Designing a minibinder against cytochrome c551

The target is cytochrome c551 from Sulfuriferula: MKMTFKIIAATCLTLSLNAHAETGMSMAQKNACMTCHSVEKKIVGPAFMDVSSKYRTELSSMVFKKPADKVTAENAIEDKLVEKVQKGGSGVWGEIPMPPHPQAKVGDLHVIVKWILSLK

The starting binder is: PDPKILDLIAKELEKNASLEHLLNAAEELYEDIIDLAAFIAEEDEEDEEKREEYEEALEFRIVMYEVLLEAIKKAQ

Every structure here is computed, and every gain, loss or tie is an estimate rather than a measurement.

1. Problem: What is H21Q likely to do to binding? Solution: Likely nothing. In the binder's second helix, His21 hydrogen-bonds to the backbone of target Met34 and Thr35 and rests against Ile43, whereas glutamine only grazes Ile43. Binder Glu28 takes up bonds to the same stretch of backbone, which may compensate. The starting design remains the incumbent.

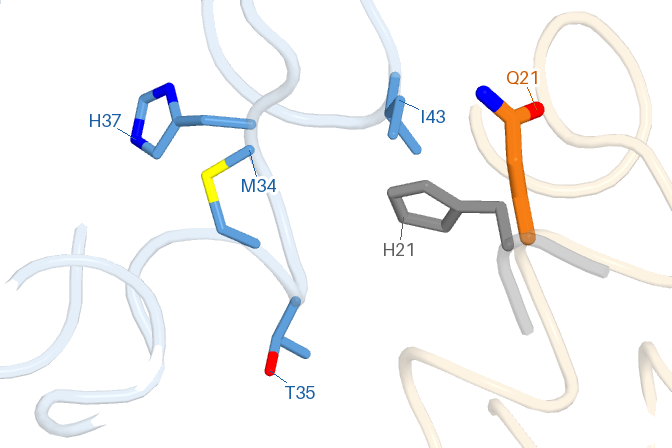
H21Q beside target Met34, Thr35, His37 and Ile43, with the old side chain in gray, the new one in orange and target residues in blue. These views use one predicted model apiece and draw its polar contacts as dashes; a bond that most other predictions lack is treated as absent in the text.

2. Problem: Rate E12L/L36I/R61Y as positive, negative or null for affinity. Solution: Most likely negative, and strongly so. The design has no reliable modelled placement on the target. Leucine cannot form the salt bridge that binder Glu12 makes with target Lys42, which is one possible cause. However, the binder's Leu36, against target Gln103, and Arg61, near Pro100 and His101, change too, so the blame cannot be assigned. The edits are dropped.

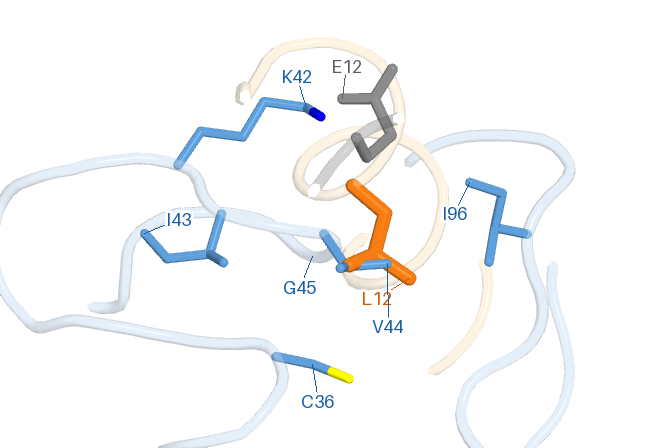
E12L laid onto the earlier design's pose, near target Lys42, Ile43, Val44 and Ile96.

3. Problem: Is the E28D variant a poorer binder than the incumbent? Solution: No, it is predicted to be equivalent. Glu28, in the second helix, lies against target Gln29 and Met34, while the shorter aspartate only just reaches Gln29. Those contacts seem to contribute little, and the incumbent stays.

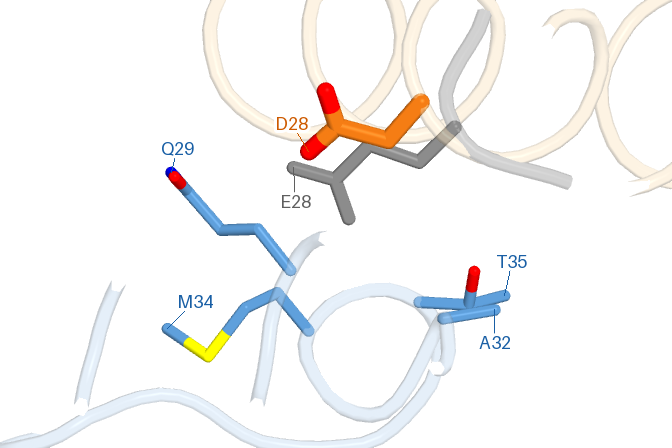
E28D with target Gln29, Ala32, Met34 and Thr35.

4. Problem: Would E28M help or hurt the interaction? Solution: Neither, by the prediction. Methionine keeps glutamate's contacts with target Gln29 and Met34 while removing the charge. Together with the aspartate result, this suggests that neither length nor charge is critical here. Glu28 is retained.

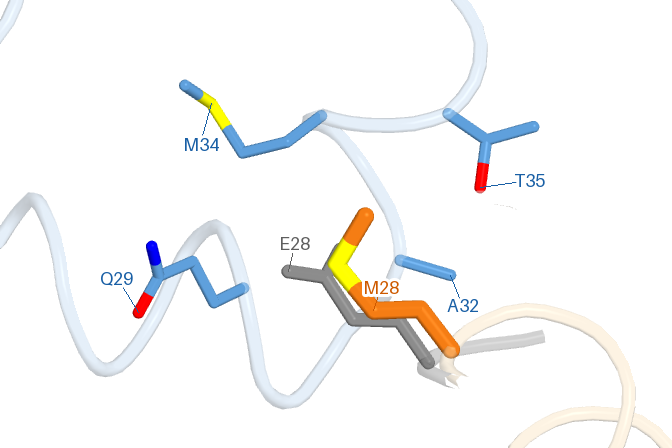
E28M with target Gln29, Ala32, Met34 and Thr35.

5. Problem: Is it true that L6M would leave binding unaffected? Solution: No, predicted binding rises. Neither leucine nor methionine at this first-helix position makes a lasting contact with the target. Binder Met64 newly settles against target Thr35, so a shift in the helices is conceivable, but the contacts offer no direct explanation. This design becomes the incumbent.

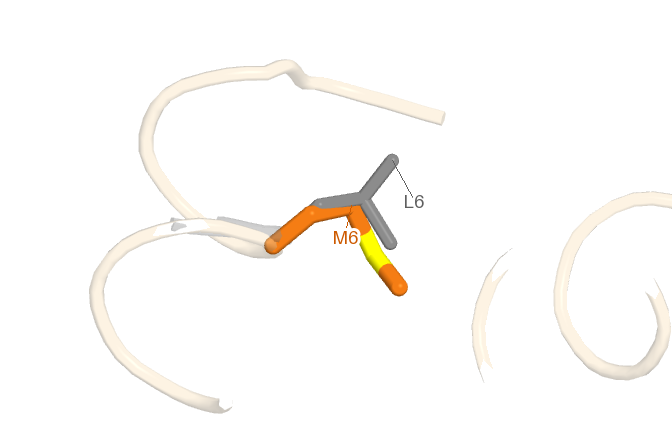
L6M, with no target residue close enough to be drawn.

6. Problem: What is N16W likely to do to binding? Solution: Likely diminish it. Binder Asn16, in the first helix, hydrogen-bonds to the backbone of target Ile43 and, through its own backbone, to Lys41. Tryptophan still leans on Lys42 and Ile43 but loses these bonds, and binder Leu8 parts from target Glu95. A small amide probably suits this loop backbone better than a bulky ring does. Asn16 stays.

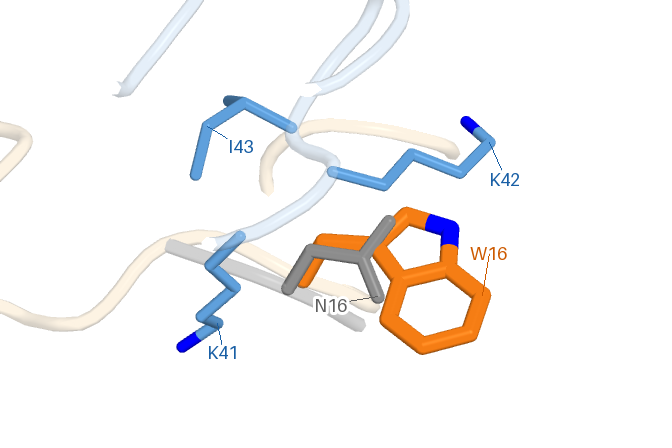
N16W beside target Lys41, Lys42 and Ile43.

7. Problem: Rate I5V/E12Q/L36I as positive, negative or null for affinity. Solution: Most likely positive, by a large margin. Binder Val5 keeps the contact with target Pro97, and Ile36 the one with Gln103. Gln12 stays against target Val44 and replaces the salt bridge to Lys42 with a hydrogen bond.

Elsewhere, the binder's Leu29, Asp32 and Glu53 gain contacts with target Ala32, Asn31 and Pro102, respectively, while a few others lapse, including His21's bond to target Thr35. These conservative edits may let the binder seat itself better, though none can be credited alone. All three enter the new incumbent.

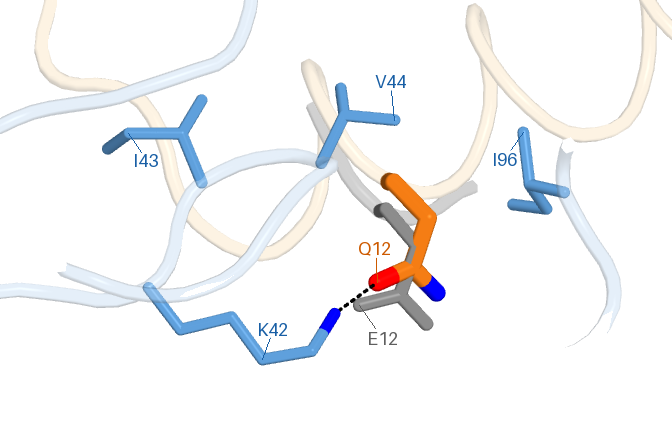
E12Q with target Lys42, Ile43, Val44 and Ile96.

8. Problem: Is the R61Q variant a poorer binder than the incumbent? Solution: Yes, it is predicted to be much poorer. In the incumbent, Arg61 extends from the third helix to hydrogen-bond with target His101 and the backbone of Pro100. Glutamine loses these bonds and only brushes target Ala32, while binder Leu29 and Asp32 give up their new contacts. Arginine's reach and hydrogen-bond donors appear to anchor this side of the interface, and it is kept.

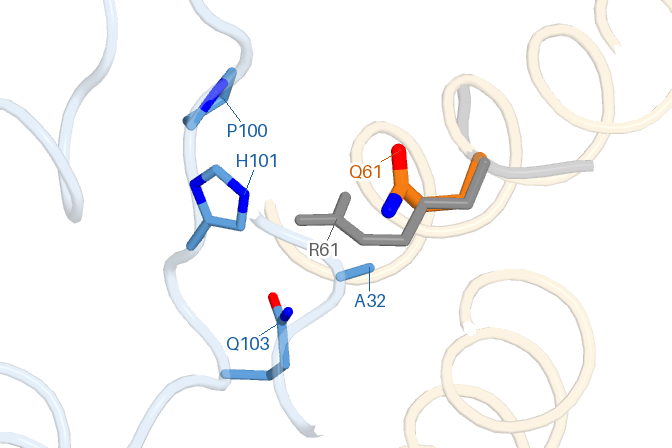
R61Q with target Ala32, Pro100, His101 and Gln103.

9. Problem: Would I9M/R61Q/L68H help or hurt the interaction? Solution: The edits are expected to hurt badly. Binder Met9 keeps isoleucine's contact with target Ile96 but loses Val44, and His68 scarcely meets target Thr35, where leucine sat snugly. Gln61 again lacks arginine's bonds, and binder Gln12 and His21 lose theirs to target Lys42 and Met34. Since R61Q alone causes a large predicted loss, the other edits cannot be judged. None is carried forward.

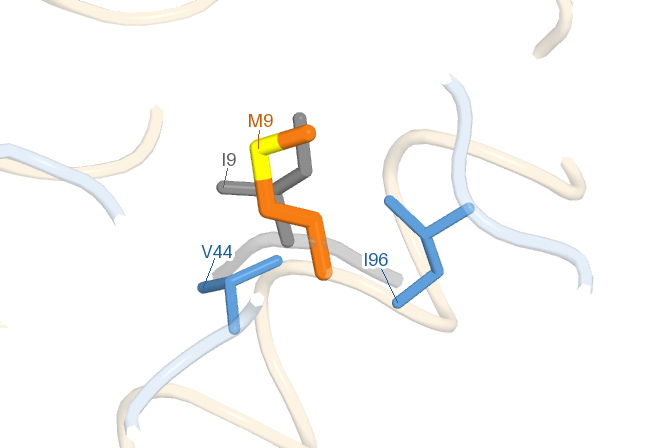
I9M beside target Val44 and Ile96.

10. Problem: Is it true that Y54I would leave binding unaffected? Solution: Yes, essentially unaffected in the prediction. Isoleucine at this third-helix position covers target Pro102 and Gln103 as tyrosine does, although binder Phe39 loses touch with Gln103. Nonpolar bulk seems sufficient, with no need for a ring. The incumbent keeps Tyr54.

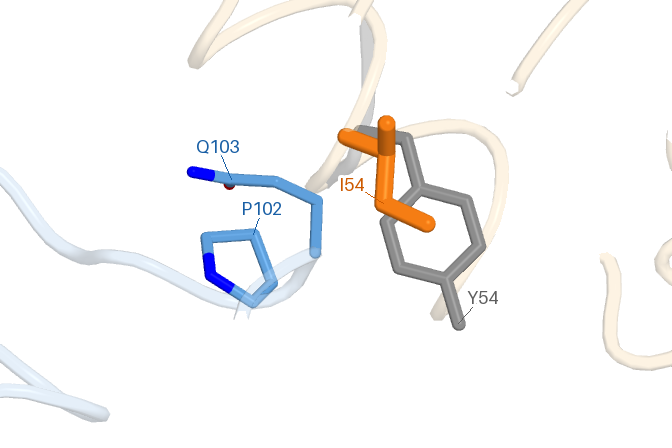
Y54I beside target Pro102 and Gln103.

11. Problem: What is D32H likely to do to binding? Solution: Likely enhance it. Binder Asp32, in the second helix, lies against target Asn31 and Ala32. Histidine preserves those contacts and adds a hydrogen bond to the backbone of target Lys30. Its ring can donate a bond to a backbone carbonyl, which a charged aspartate cannot, and this may explain the gain. Binder Glu28 also bonds to target Gln29, and Arg61 meets Pro99. This design is the new incumbent.

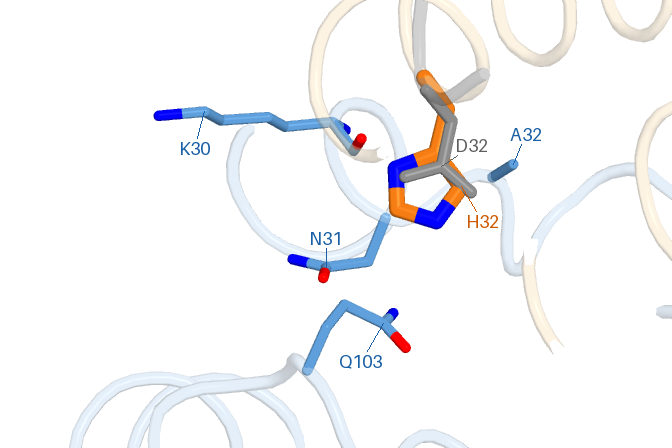
D32H with target Lys30, Asn31, Ala32 and Gln103.

12. Problem: Rate I36F as positive, negative or null for affinity. Solution: Null, most likely. Phenylalanine at this second-helix position rests on target Gln103 as isoleucine does, while binder Arg61 loses its contact with target Pro99. The larger side chain finds no new partner, which may be why it adds nothing. Ile36 stays.

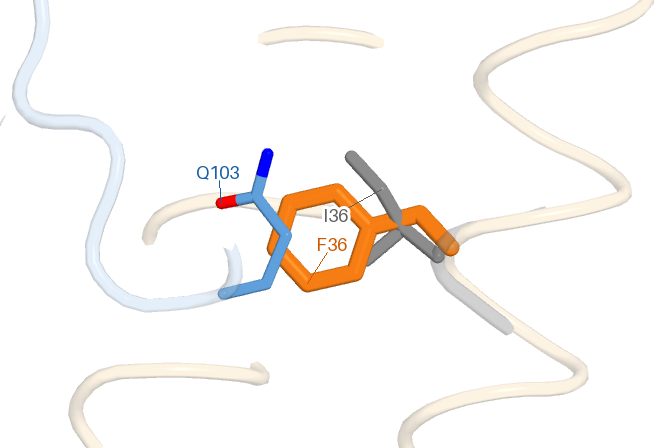
I36F beside target Gln103.

13. Problem: Is the L13S variant a poorer binder than the incumbent? Solution: No, the two are predicted to bind about equally. Leu13, in the first helix, presses against target Val44, whereas serine only skims Ile43 and Val44. Binder His21 gains a contact with target Met34. Leucine may be dispensable because binder Ile9 and Gln12 also cover Val44. The incumbent is unchanged.

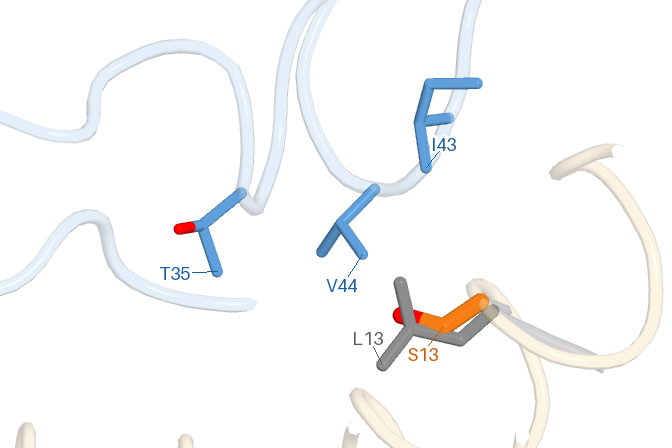
L13S with target Thr35, Ile43 and Val44.

14. Problem: Would A17Q/E28P/D35M help or hurt the interaction? Solution: They are predicted to hurt severely. Gln17, in a binder loop, makes fuller contact with target Ile43 than alanine did. However, Pro28 loses glutamate's hydrogen bond to target Gln29, and Met35 lacks even aspartate's faint touch on target Lys30. Binder Gln12 also loses its bond to target Lys42.

Position 28 tolerated aspartate and methionine earlier, so proline's tendency to disrupt a helix is a plausible cause, although this design does not isolate it. All three edits are discarded.

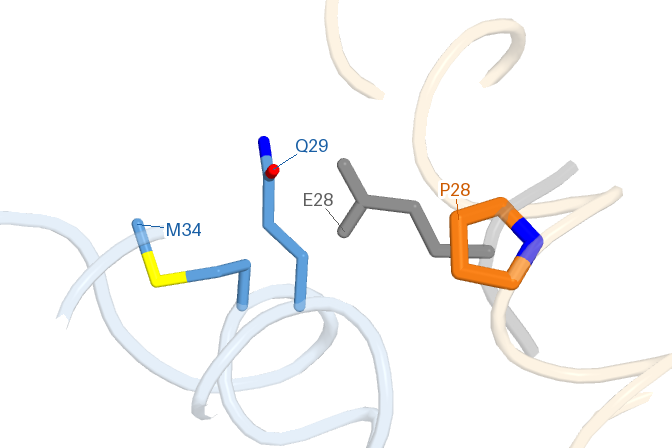
E28P beside target Gln29 and Met34.

15. Problem: Is it true that Q12S would leave binding unaffected? Solution: No, predicted binding drops sharply, and the complex can no longer be modelled with confidence. Binder Gln12 hydrogen-bonds to target Lys42 while lying against Val44, and serine is probably too short to do both jobs. Glutamate managed both, so the position appears to need length and a polar tip, which also fits the poor result of the design containing Leu12. Gln12 is kept.

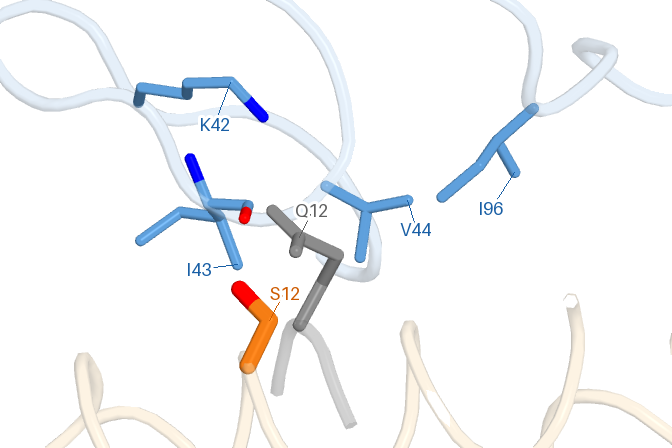
Q12S laid onto the earlier design's pose, near target Lys42, Ile43, Val44 and Ile96.

16. Problem: What is Y54F likely to do to binding? Solution: Likely nothing. Binder Phe54 keeps tyrosine's contacts with target Pro102 and Gln103. As with isoleucine, the hydroxyl does not seem to be missed, and the incumbent stands.

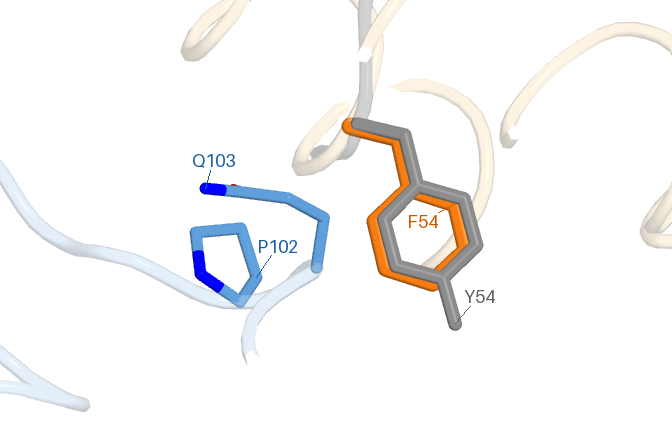
Y54F beside target Pro102 and Gln103.

The best design overall is that of problem 11, which carries I5V/L6M/E12Q/D32H/L36I and is predicted to bind far better than the starting design: PDPKVMDLIAKQLEKNASLEHLLNAAEELYEHIIDIAAFIAEEDEEDEEKREEYEEALEFRIVMYEVLLEAIKKAQ

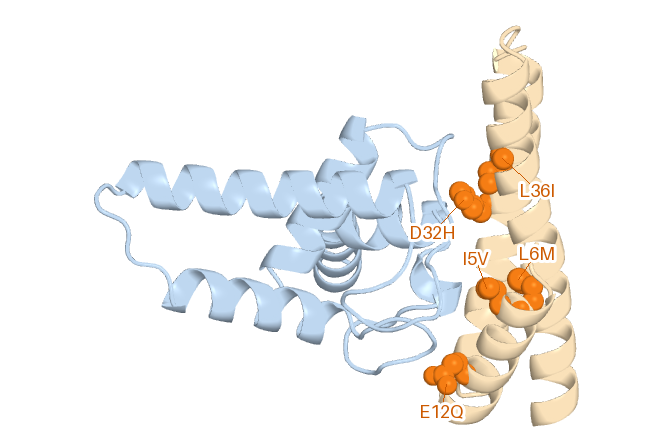
The whole final complex, with the target in pale blue, the binder in pale orange and the side chains that differ from the start as orange spheres.

Against this target, the predictions favor well-placed hydrogen bonds, several to the target's backbone, surrounded by nonpolar packing. The clearest preferences are for a long polar side chain at binder position 12, such as glutamine reaching target Lys42 over Val44, and for arginine at 61, bonding to target Pro100 and His101. Asparagine at 16 and histidine at 32 suit the backbone of target Ile43 and Lys30, respectively. Methionine is favored at 6, for reasons that remain unclear.

The modelled packing comes from binder Val5, Leu8 and Ile9 against target Val44, Ile96 and Pro97; from Tyr54, Ala57 and Phe60 against target Pro99 and Pro102; and from Met64 and Leu68 against target Thr35. Most of these are not tested singly. Binder positions 36 and 54 accept aliphatic or aromatic side chains, and 13, 21 and 28 tolerate the single edits tried.

The predictions argue against shortening the side chains at binder positions 12 and 61, against tryptophan at 16 and, less certainly, against leucine at 12 or proline within the second helix.